A minibinder against a Variovorax SmpA/OmlA domain

The binder covered a patch of short helices and loops on the lipoprotein SmpA/OmlA domain-containing protein of Variovorax sp. Root318D1, a surface where nonpolar side chains lay beside exposed backbone. Structures and changes in binding were all computed, and none was measured.

Target sequence: MVPTDPRVALGSWSPEVQKAVYAAKVVPGMTRPQVLMALSYPSRNDTKDLNASSWRYWTIQEDEPVDILFGADGAVSGFSGKPSAVRAVEFRR

Starting binder, 78 residues: MRKSRRRRRRRIKRFLKNKINNQKEHLKEGPSGLISPENREEFLAFLELLEEALESGEESPEELFKYFHEWNLKIFKL

The predicted pose of the binder on its target:
Amino acid sequence: MVPTDPRVALGSWSPEVQKAVYAAKVVPGMTRPQVLMALSYPSRNDTKDLNASSWRYWTIQEDEPVDILFGADGAVSGFSGKPSAVRAVEFRR
Amino acid sequence: MRKSRRRRRRRIKRFLKNKINNQKEHLKEGPSGLISPENREEFLAFLELLEEALESGEESPEELFKYFHEWNLKIFKL
């Protein structure tokens, strides 16, 4: 189901998810569309299919990828990568 | 240190250029259920302008990344 107005969907998100997306970061529990809003599309070379259980991104720290991990429910379950790469995309308080 | 500042600026520029290319690649391959055709066309036009601004060097890569992110949010809001 695609929402008719994403701004309405934004208003229903938790404050933490809203803050994370606005800051271009990711927090566990986010859906794939929410990750796309936060980080944009991943490289096709590293993520052939957006339904994949992980999406690979490259950070400003170049040379070190970070993988956004999705659980069976379709929500972000965690991150995989060096601490500096994870820190570049993880929303932390 | 001027050298470390210049290296960081170069890294941010490369990072943003890669994001622009990734976004253009996905948007050009066809419709997505997440983005209307109108928003797709608008964002593609914006990405061309952003790439030109990045290559000109007139604005900082950090400011251009801010514009990229603002537009990325916009296309999913509409």
């Amino acid at each position: 189901m695609v929402p008719t107005d994403p701004r309405v969907a934004l208003g229903s998100w938790s404050p933490e998810v809203q803050k994370a997306v606005y800051a271009a970061k990711v927090v566990p529990g986010m859906t794939r569309p929410q990750v796309l809003m936060a980080l944009s599309y991943p490289s096709r070379n590293d993520t052939k299919d957006l339904n994949a259980s992980s999406w690979r991104y490259w950070t400003i720290q170049e040379d070190e990828p970070v993988d956004i991990l999705f659980g069976a429910d379709g929500a972000v379950s965690g991150f995989s990568g060096k601490p500096s790469a994870v820190r570049a995309v993880e929303f932390r308080r | 240190m001027r050298k470390s500042r210049r290296r960081r600026r170069r890294r941010i520029k490369r990072f943003l250029k890669n994001k622009i290319n990734n976004q253009k690649e996905h948007l050009k391959e066809g419709p997505s259920g997440l983005i209307s055709p109108e928003n797709r066309e608008e964002f593609l036009a914006f990405l061309e302008l952003l790439e030109e601004a990045l290559e000109s060097g007139e604005e900082s890569p950090e400011e251009l990344f801010k514009y990229f992110h603002e537009w990325n949010l916009k296309i999913f809001k509409l």

The binder's first helix ran along the target's S40 to R44 loop and reached its T59 and I60, while the third helix lay against target V21, Y22, L36 and M37. Each variant was made from the reference, the best design up to that point, and compared with it.

With E29D+F68W, predicted binding deteriorated sharply relative to the starting design. Binder E29, in the first helix, had formed a salt bridge with target R44, and binder F68, in the third, had rested on target S40. The variant could not be placed reliably, so it remained unclear whether the shorter acid or the larger ring was responsible.

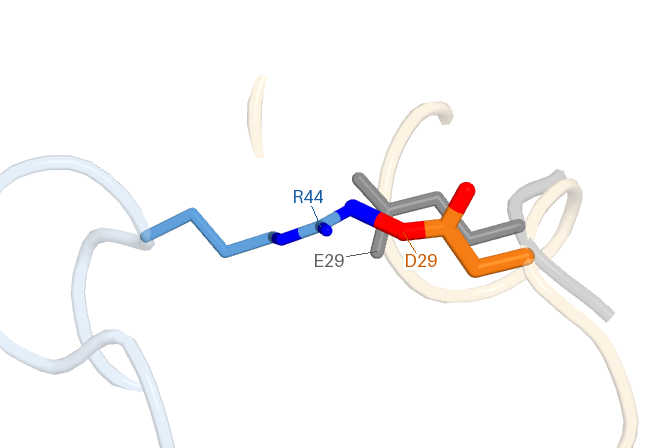
E29D beside target R44, with the old side chain gray, the new one orange and the target's residues blue. Only one of the repeated predictions is pictured each time, with dashes for its possible hydrogen bonds; the discussion ignores those that don't recur across predictions.

When L27I+L73F was made, modelled recognition of the target deteriorated greatly. Binder position 27, in the first helix, had no lasting contact in either form. In the third helix, L73 had touched target M37, and phenylalanine added target L10, V21 and Y22. These extra contacts did not explain the loss, although the rigid ring may have fitted awkwardly.

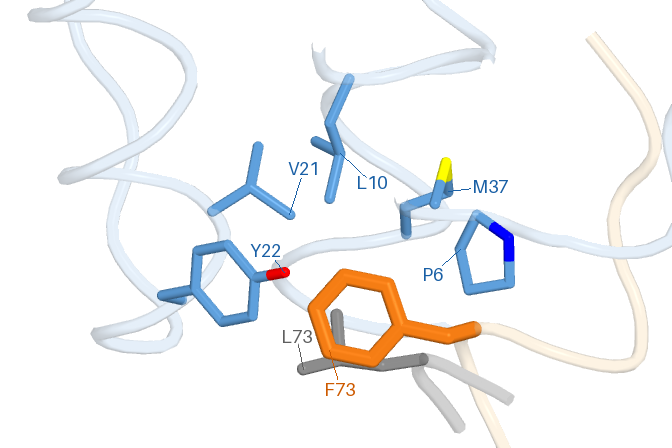
L73F with target L10, V21, Y22 and M37.

Predicted binding with F76Q+L78F worsened. Glutamine kept the contacts of binder F76 with target L36 and M37, but offered them a more polar partner. At the binder's C-terminus, previously free, F78 reached target W13, P33 and M37. Neither mutation could be singled out as the cause.

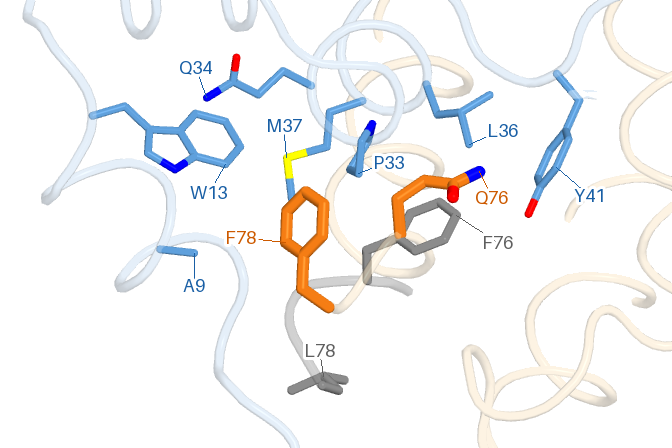
L78F and F76Q near target W13, P33, L36 and M37, with the old binder laid onto the new pose.

After the binder underwent K19H+N22T+N72I+K77F, the complex was predicted to form far less readily. Binder K19 had hydrogen-bonded to target S40 and the L39 backbone, and binder N72 to the backbone of target L36 and M37. Binder N22 and K77 had touched target S43 and R7, respectively. No trustworthy arrangement emerged, but isoleucine's inability to make the side-chain hydrogen bonds of N72 was one plausible cause.

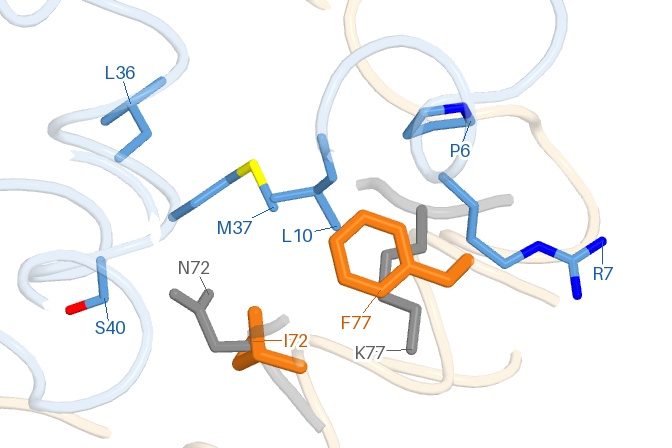
K77F and N72I near target R7, L36, M37 and S40, with the variant laid onto the earlier design's pose.

The Q23L+N72D variant bound much worse in the model. Leucine in the first helix still lay against target Y41 but gave up the hydrogen bond to its backbone. Binder D72 only grazed target L36, M37 and S40, and binder K19 lost its bond to S40. Asparagine can donate hydrogen bonds to backbone carbonyls and charged aspartate cannot, which probably contributed.

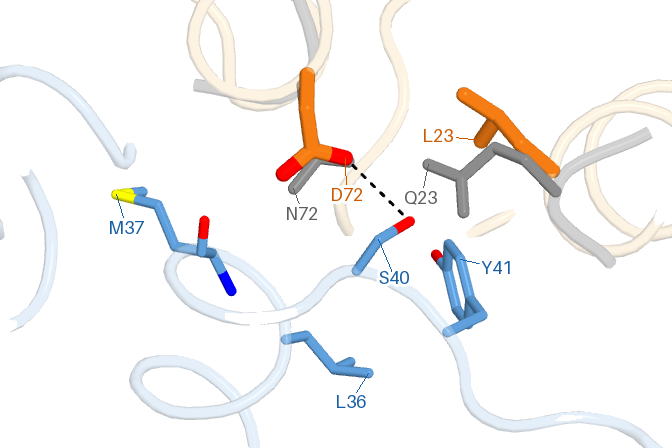
N72D and Q23L with target L36, M37, S40 and Y41.

With H26W+Y67E, the binder was expected to bind better. Binder H26, in the first helix, had touched target Y41 and hydrogen-bonded to the P42 backbone. Tryptophan kept both interactions and spread across target R44, D49 and L50, while binder N22 gained bonds to the Y41 and P42 backbone. Binder position 67 stayed clear of the target. The broader ring was a likely, though unisolated, source of the gain. This variant became the reference.

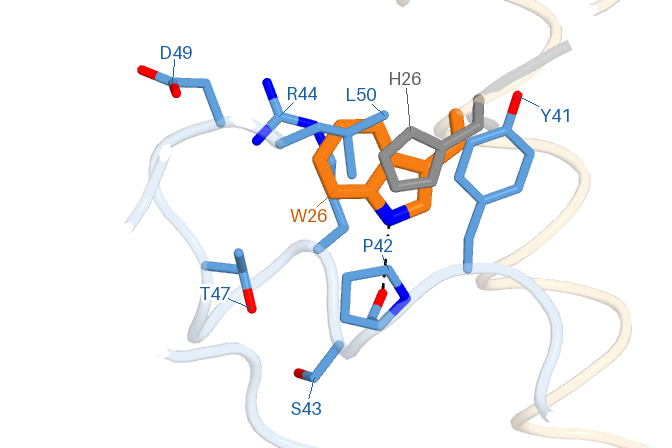
H26W with target Y41, P42, R44, D49 and L50.

For K19Q+W26D+E29M+F68Y, computed binding fell far below the reference. Binder D26 traded most of the tryptophan's coverage for a salt bridge with target R44, and binder M29 lost the bridge that glutamate had made there. Binder Q19 moved from bonding with target L39 and S40 to bonding with the Y41 backbone, and binder Y68 added a hydrogen bond to S40. The new polar contacts apparently did not repay the wider rearrangement.

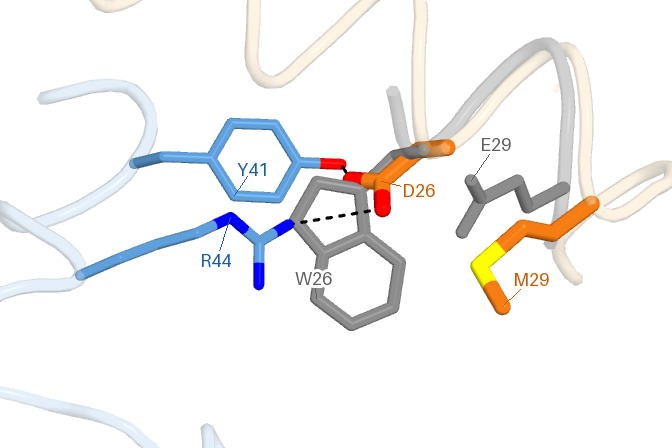
W26D and E29M near target Y41 and R44, with the old binder laid onto the new pose.

When Q23T+P31D+W71F+L73I was introduced, predicted recognition improved. Binder I73 settled against target V21 and Y22, where leucine had touched M37, and its branched shape may have suited that nonpolar patch. Binder T23 stayed on target Y41 without glutamine's hydrogen bond, showing that bond to be dispensable here. Binder D31, in the loop after the first helix, brushed target Y41 and L50, and position 71 remained out of contact. All four mutations were carried forward.

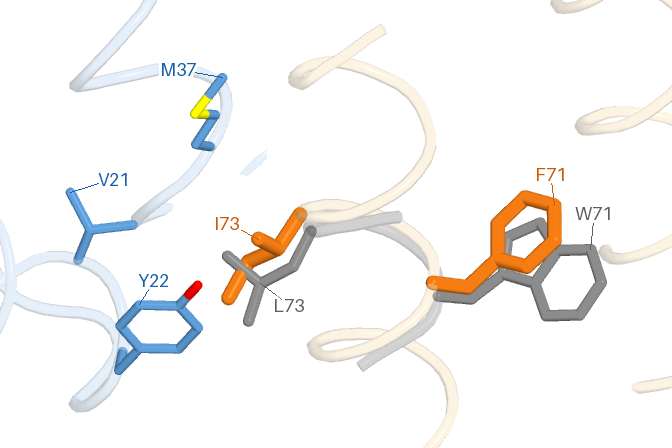
L73I and W71F, with target V21, Y22 and M37.

Modelled binding with S32T+K77S improved. Binder loop position 32 hydrogen-bonded to target Y41 through its backbone both before and after. Near the end of the third helix, K77 had lain on target M37, whereas serine only skimmed R7, V8 and M37. Removing a positive charge near target R7 may have helped, but the contacts gave no clear explanation. Both mutations joined the reference.

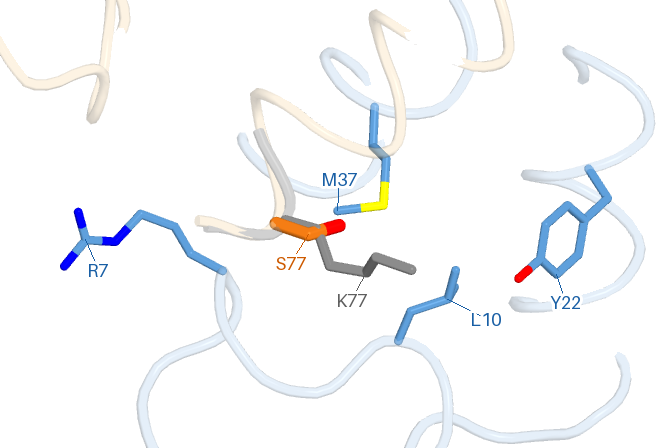
K77S with target R7, L10, Y22 and M37.

Once the binder underwent E29S+E62Q, the complex was expected to form about as readily. Binder E29 was only marginally in touch with target R44 in this reference, as was the serine, and binder position 62 made no persistent contact. The acid at 29 therefore seemed unnecessary in this setting. The reference was kept.

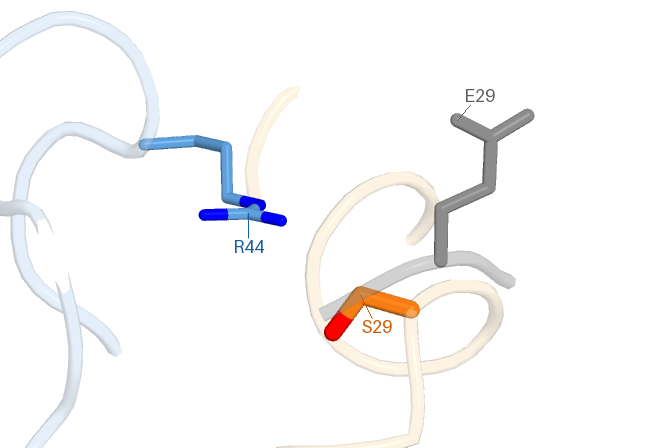
E29S beside target R44.

The R8L+N18Y variant was predicted to bind about the same. In the first helix, L8 made a faint new contact with target I60, and Y18 lay against target W58, where asparagine had only grazed target E62. The added aromatic contact brought no evident net benefit, and neither mutation was retained.

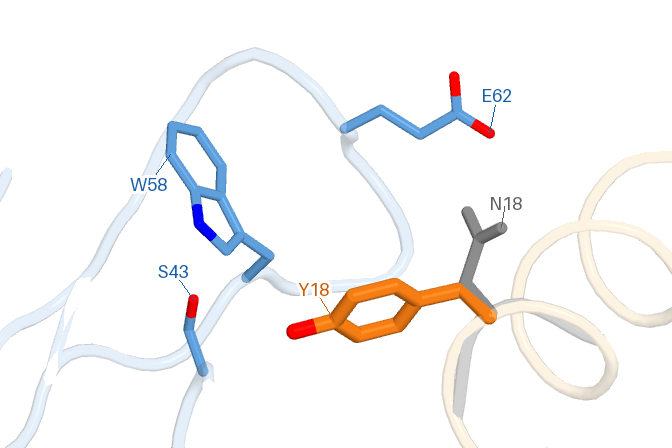
N18Y with target S43, W58 and E62.

With G30E+I73D, the binder bound worse in the prediction. Binder loop position 30 stayed off the target. Binder I73 had covered target V21, Y22 and M37, but aspartate kept only M37, and binder H69 lost its bonds to the V21 and Y22 backbone and its contact with A38. A charge on this nonpolar patch was the likely liability.

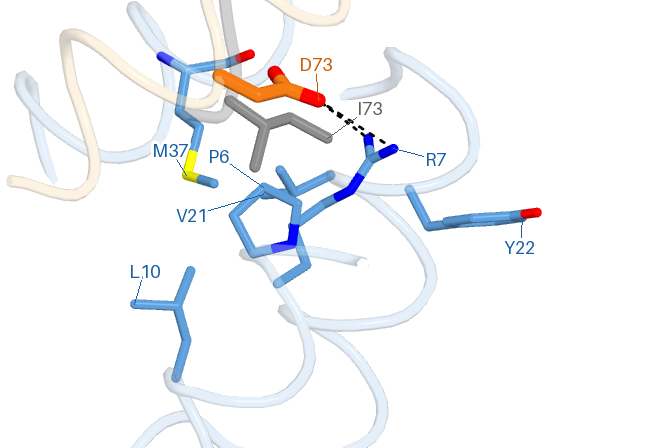
I73D with target V21, Y22 and M37.

For W26A+L34G+E41R+F76Q, computed binding persisted essentially unchanged. Alanine kept only target Y41 from the broad footprint of binder W26, and binder N22 lost its backbone bonds. Meanwhile, binder Q76 kept the phenylalanine's contacts and added a hydrogen bond to target Y41, and binder D31 gained a salt bridge with target R44. Binder G34 and R41 lay off the target. The gains may have offset the losses, but W26 was evidently not indispensable. The reference stood.

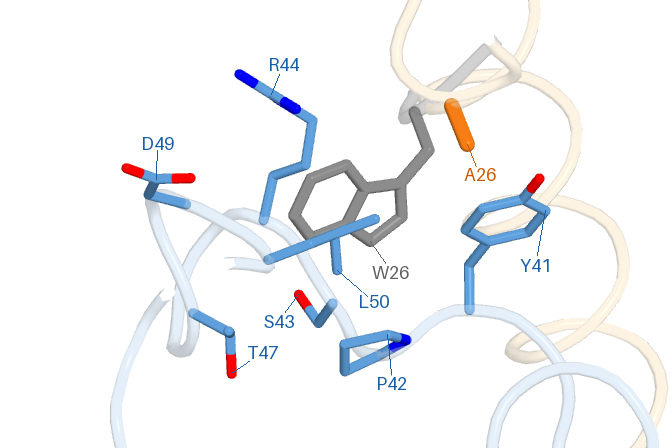
W26A with target Y41, P42, R44, D49 and L50.

When F15W+L34G+L78Q was made, modelled recognition improved. In the first helix, W15 kept the phenylalanine's contacts with target T59 and I60 and added a hydrogen bond to the W58 backbone, plausibly through an indole NH that phenylalanine lacks. Binder G34 and Q78 gave up faint contacts with target P33 and R7, and binder N72 replaced K19 in bonding to target S40. W15 offered the clearest explanation, though all three mutations entered the reference together.

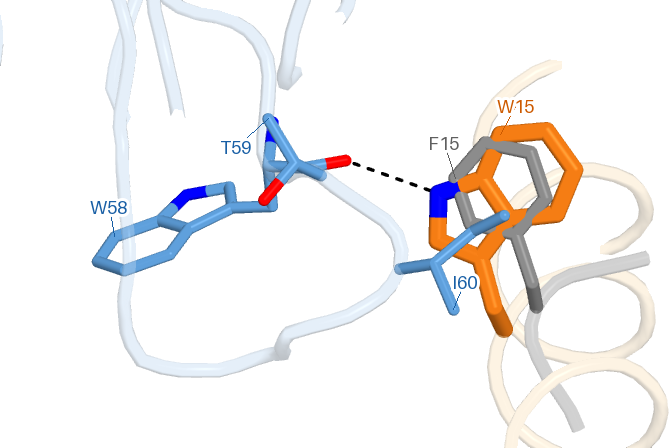
F15W with target W58, T59 and I60.

Predicted binding with N22M+Q78F worsened. Binder N22 had hydrogen-bonded to the backbone of target P42 and R44, whereas methionine merely lay against Y41, P42 and R44. Binder position 78 had no stable contact either way. A nonpolar side chain probably served this exposed backbone less well than an amide.

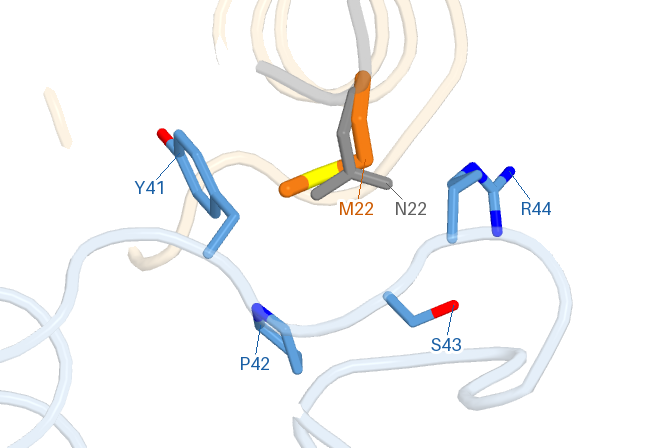
N22M with target Y41, P42, S43 and R44.

After the binder underwent R14N+N22R+F76Y, the complex was expected to form less readily. Binder R22 touched target P42 and S43 without the asparagine's hydrogen bonds. Binder Y76 kept the ring's contacts and added a bond to target Y41, but binder N72 lost its bond to target S40. Position 14 stayed out of contact. The result again suggested a preference for the short amide at 22, without isolating it.

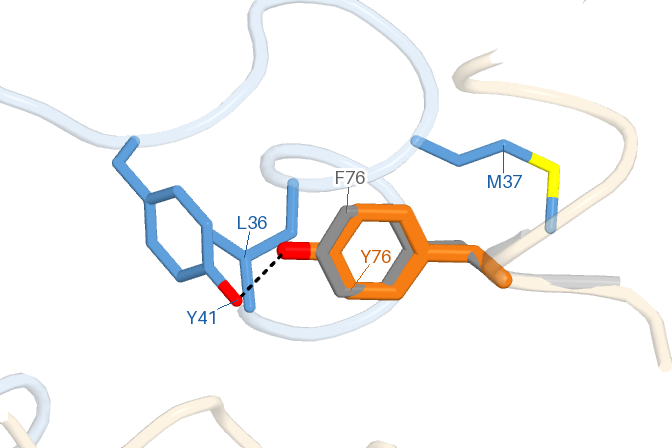
F76Y with target L36, M37 and Y41.

The K19Y+I73F variant bound worse in the model. Binder Y19 preserved the hydrogen bond to the backbone of target L39. Binder F73 kept target V21 and M37 but exchanged Y22 for L10. Phenylalanine at 73 had now appeared in two weakened variants, hinting at a poor fit, though each carried another mutation.

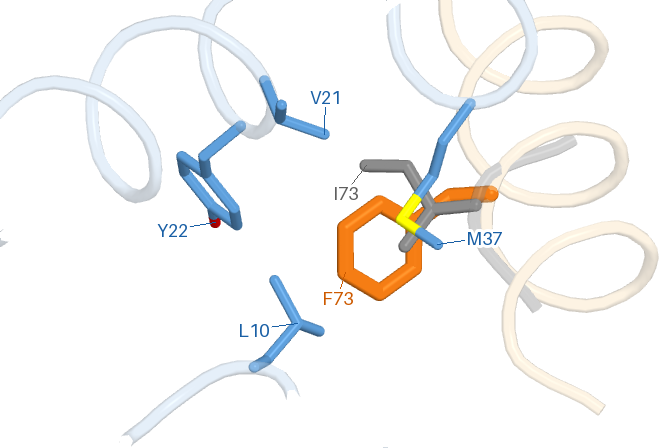
I73F with target L10, V21, Y22 and M37.

With I73V+F76L, the binder was predicted to bind about equally well. In the third helix, V73 kept only target M37, and L76 kept target L36 and M37 but left Y41. Some nearby hydrogen bonds were lost as others formed along the first helix. Smaller nonpolar side chains thus seemed tolerable, and the reference was unchanged.

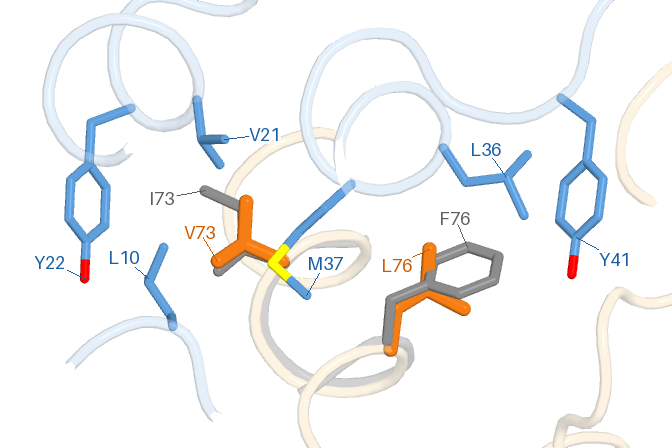
I73V and F76L with target V21, Y22, L36, M37 and Y41.

The best design overall combined F15W+Q23T+H26W+P31D+S32T+L34G+Y67E+W71F+L73I+K77S+L78Q. It was predicted to bind far better than the starting binder, with a confidently modelled interface.

Final binder: MRKSRRRRRRRIKRWLKNKINNTKEWLKEGDTGGISPENREEFLAFLELLEEALESGEESPEELFKEFHEFNIKIFSQ

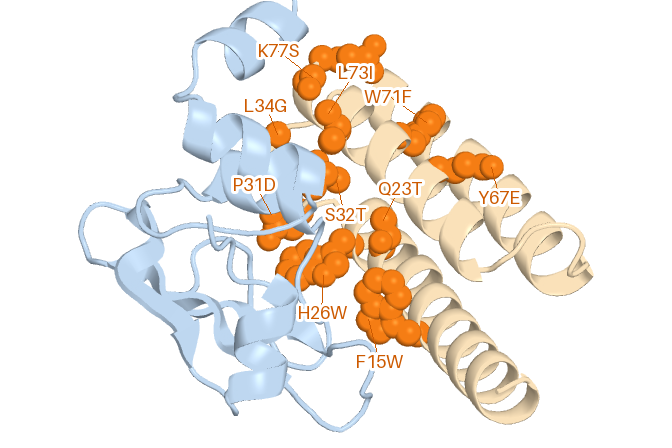
The whole final complex, with the target pale blue, the binder pale orange and side chains that differ from the start as orange spheres.

The predictions favored a binder that paired hydrogen bonds to the target's exposed backbone with well-fitted nonpolar contacts. On the first helix, this meant tryptophan at 15 against target W58 to I60, lysine at 19 bonding to target L39, and asparagine at 22 bonding to target P42 and R44. Tryptophan at 26 covered target Y41 to L50, although alanine was tolerated alongside other changes. On the third helix, the predictions favored H69 and N72 as backbone partners, a compact aliphatic residue at 73 by target V21, Y22 and M37, and phenylalanine or leucine at 76 on target L36 and M37.

Predicted binding fell in variants carrying aspartate or phenylalanine at 73, isoleucine or aspartate at 72, methionine or arginine at 22, phenylalanine at 78, or any replacement tried at 19 or 68. Because mutations always came in groups, these were patterns to avoid rather than individually established causes, and additional contacts alone did not ensure better predicted binding.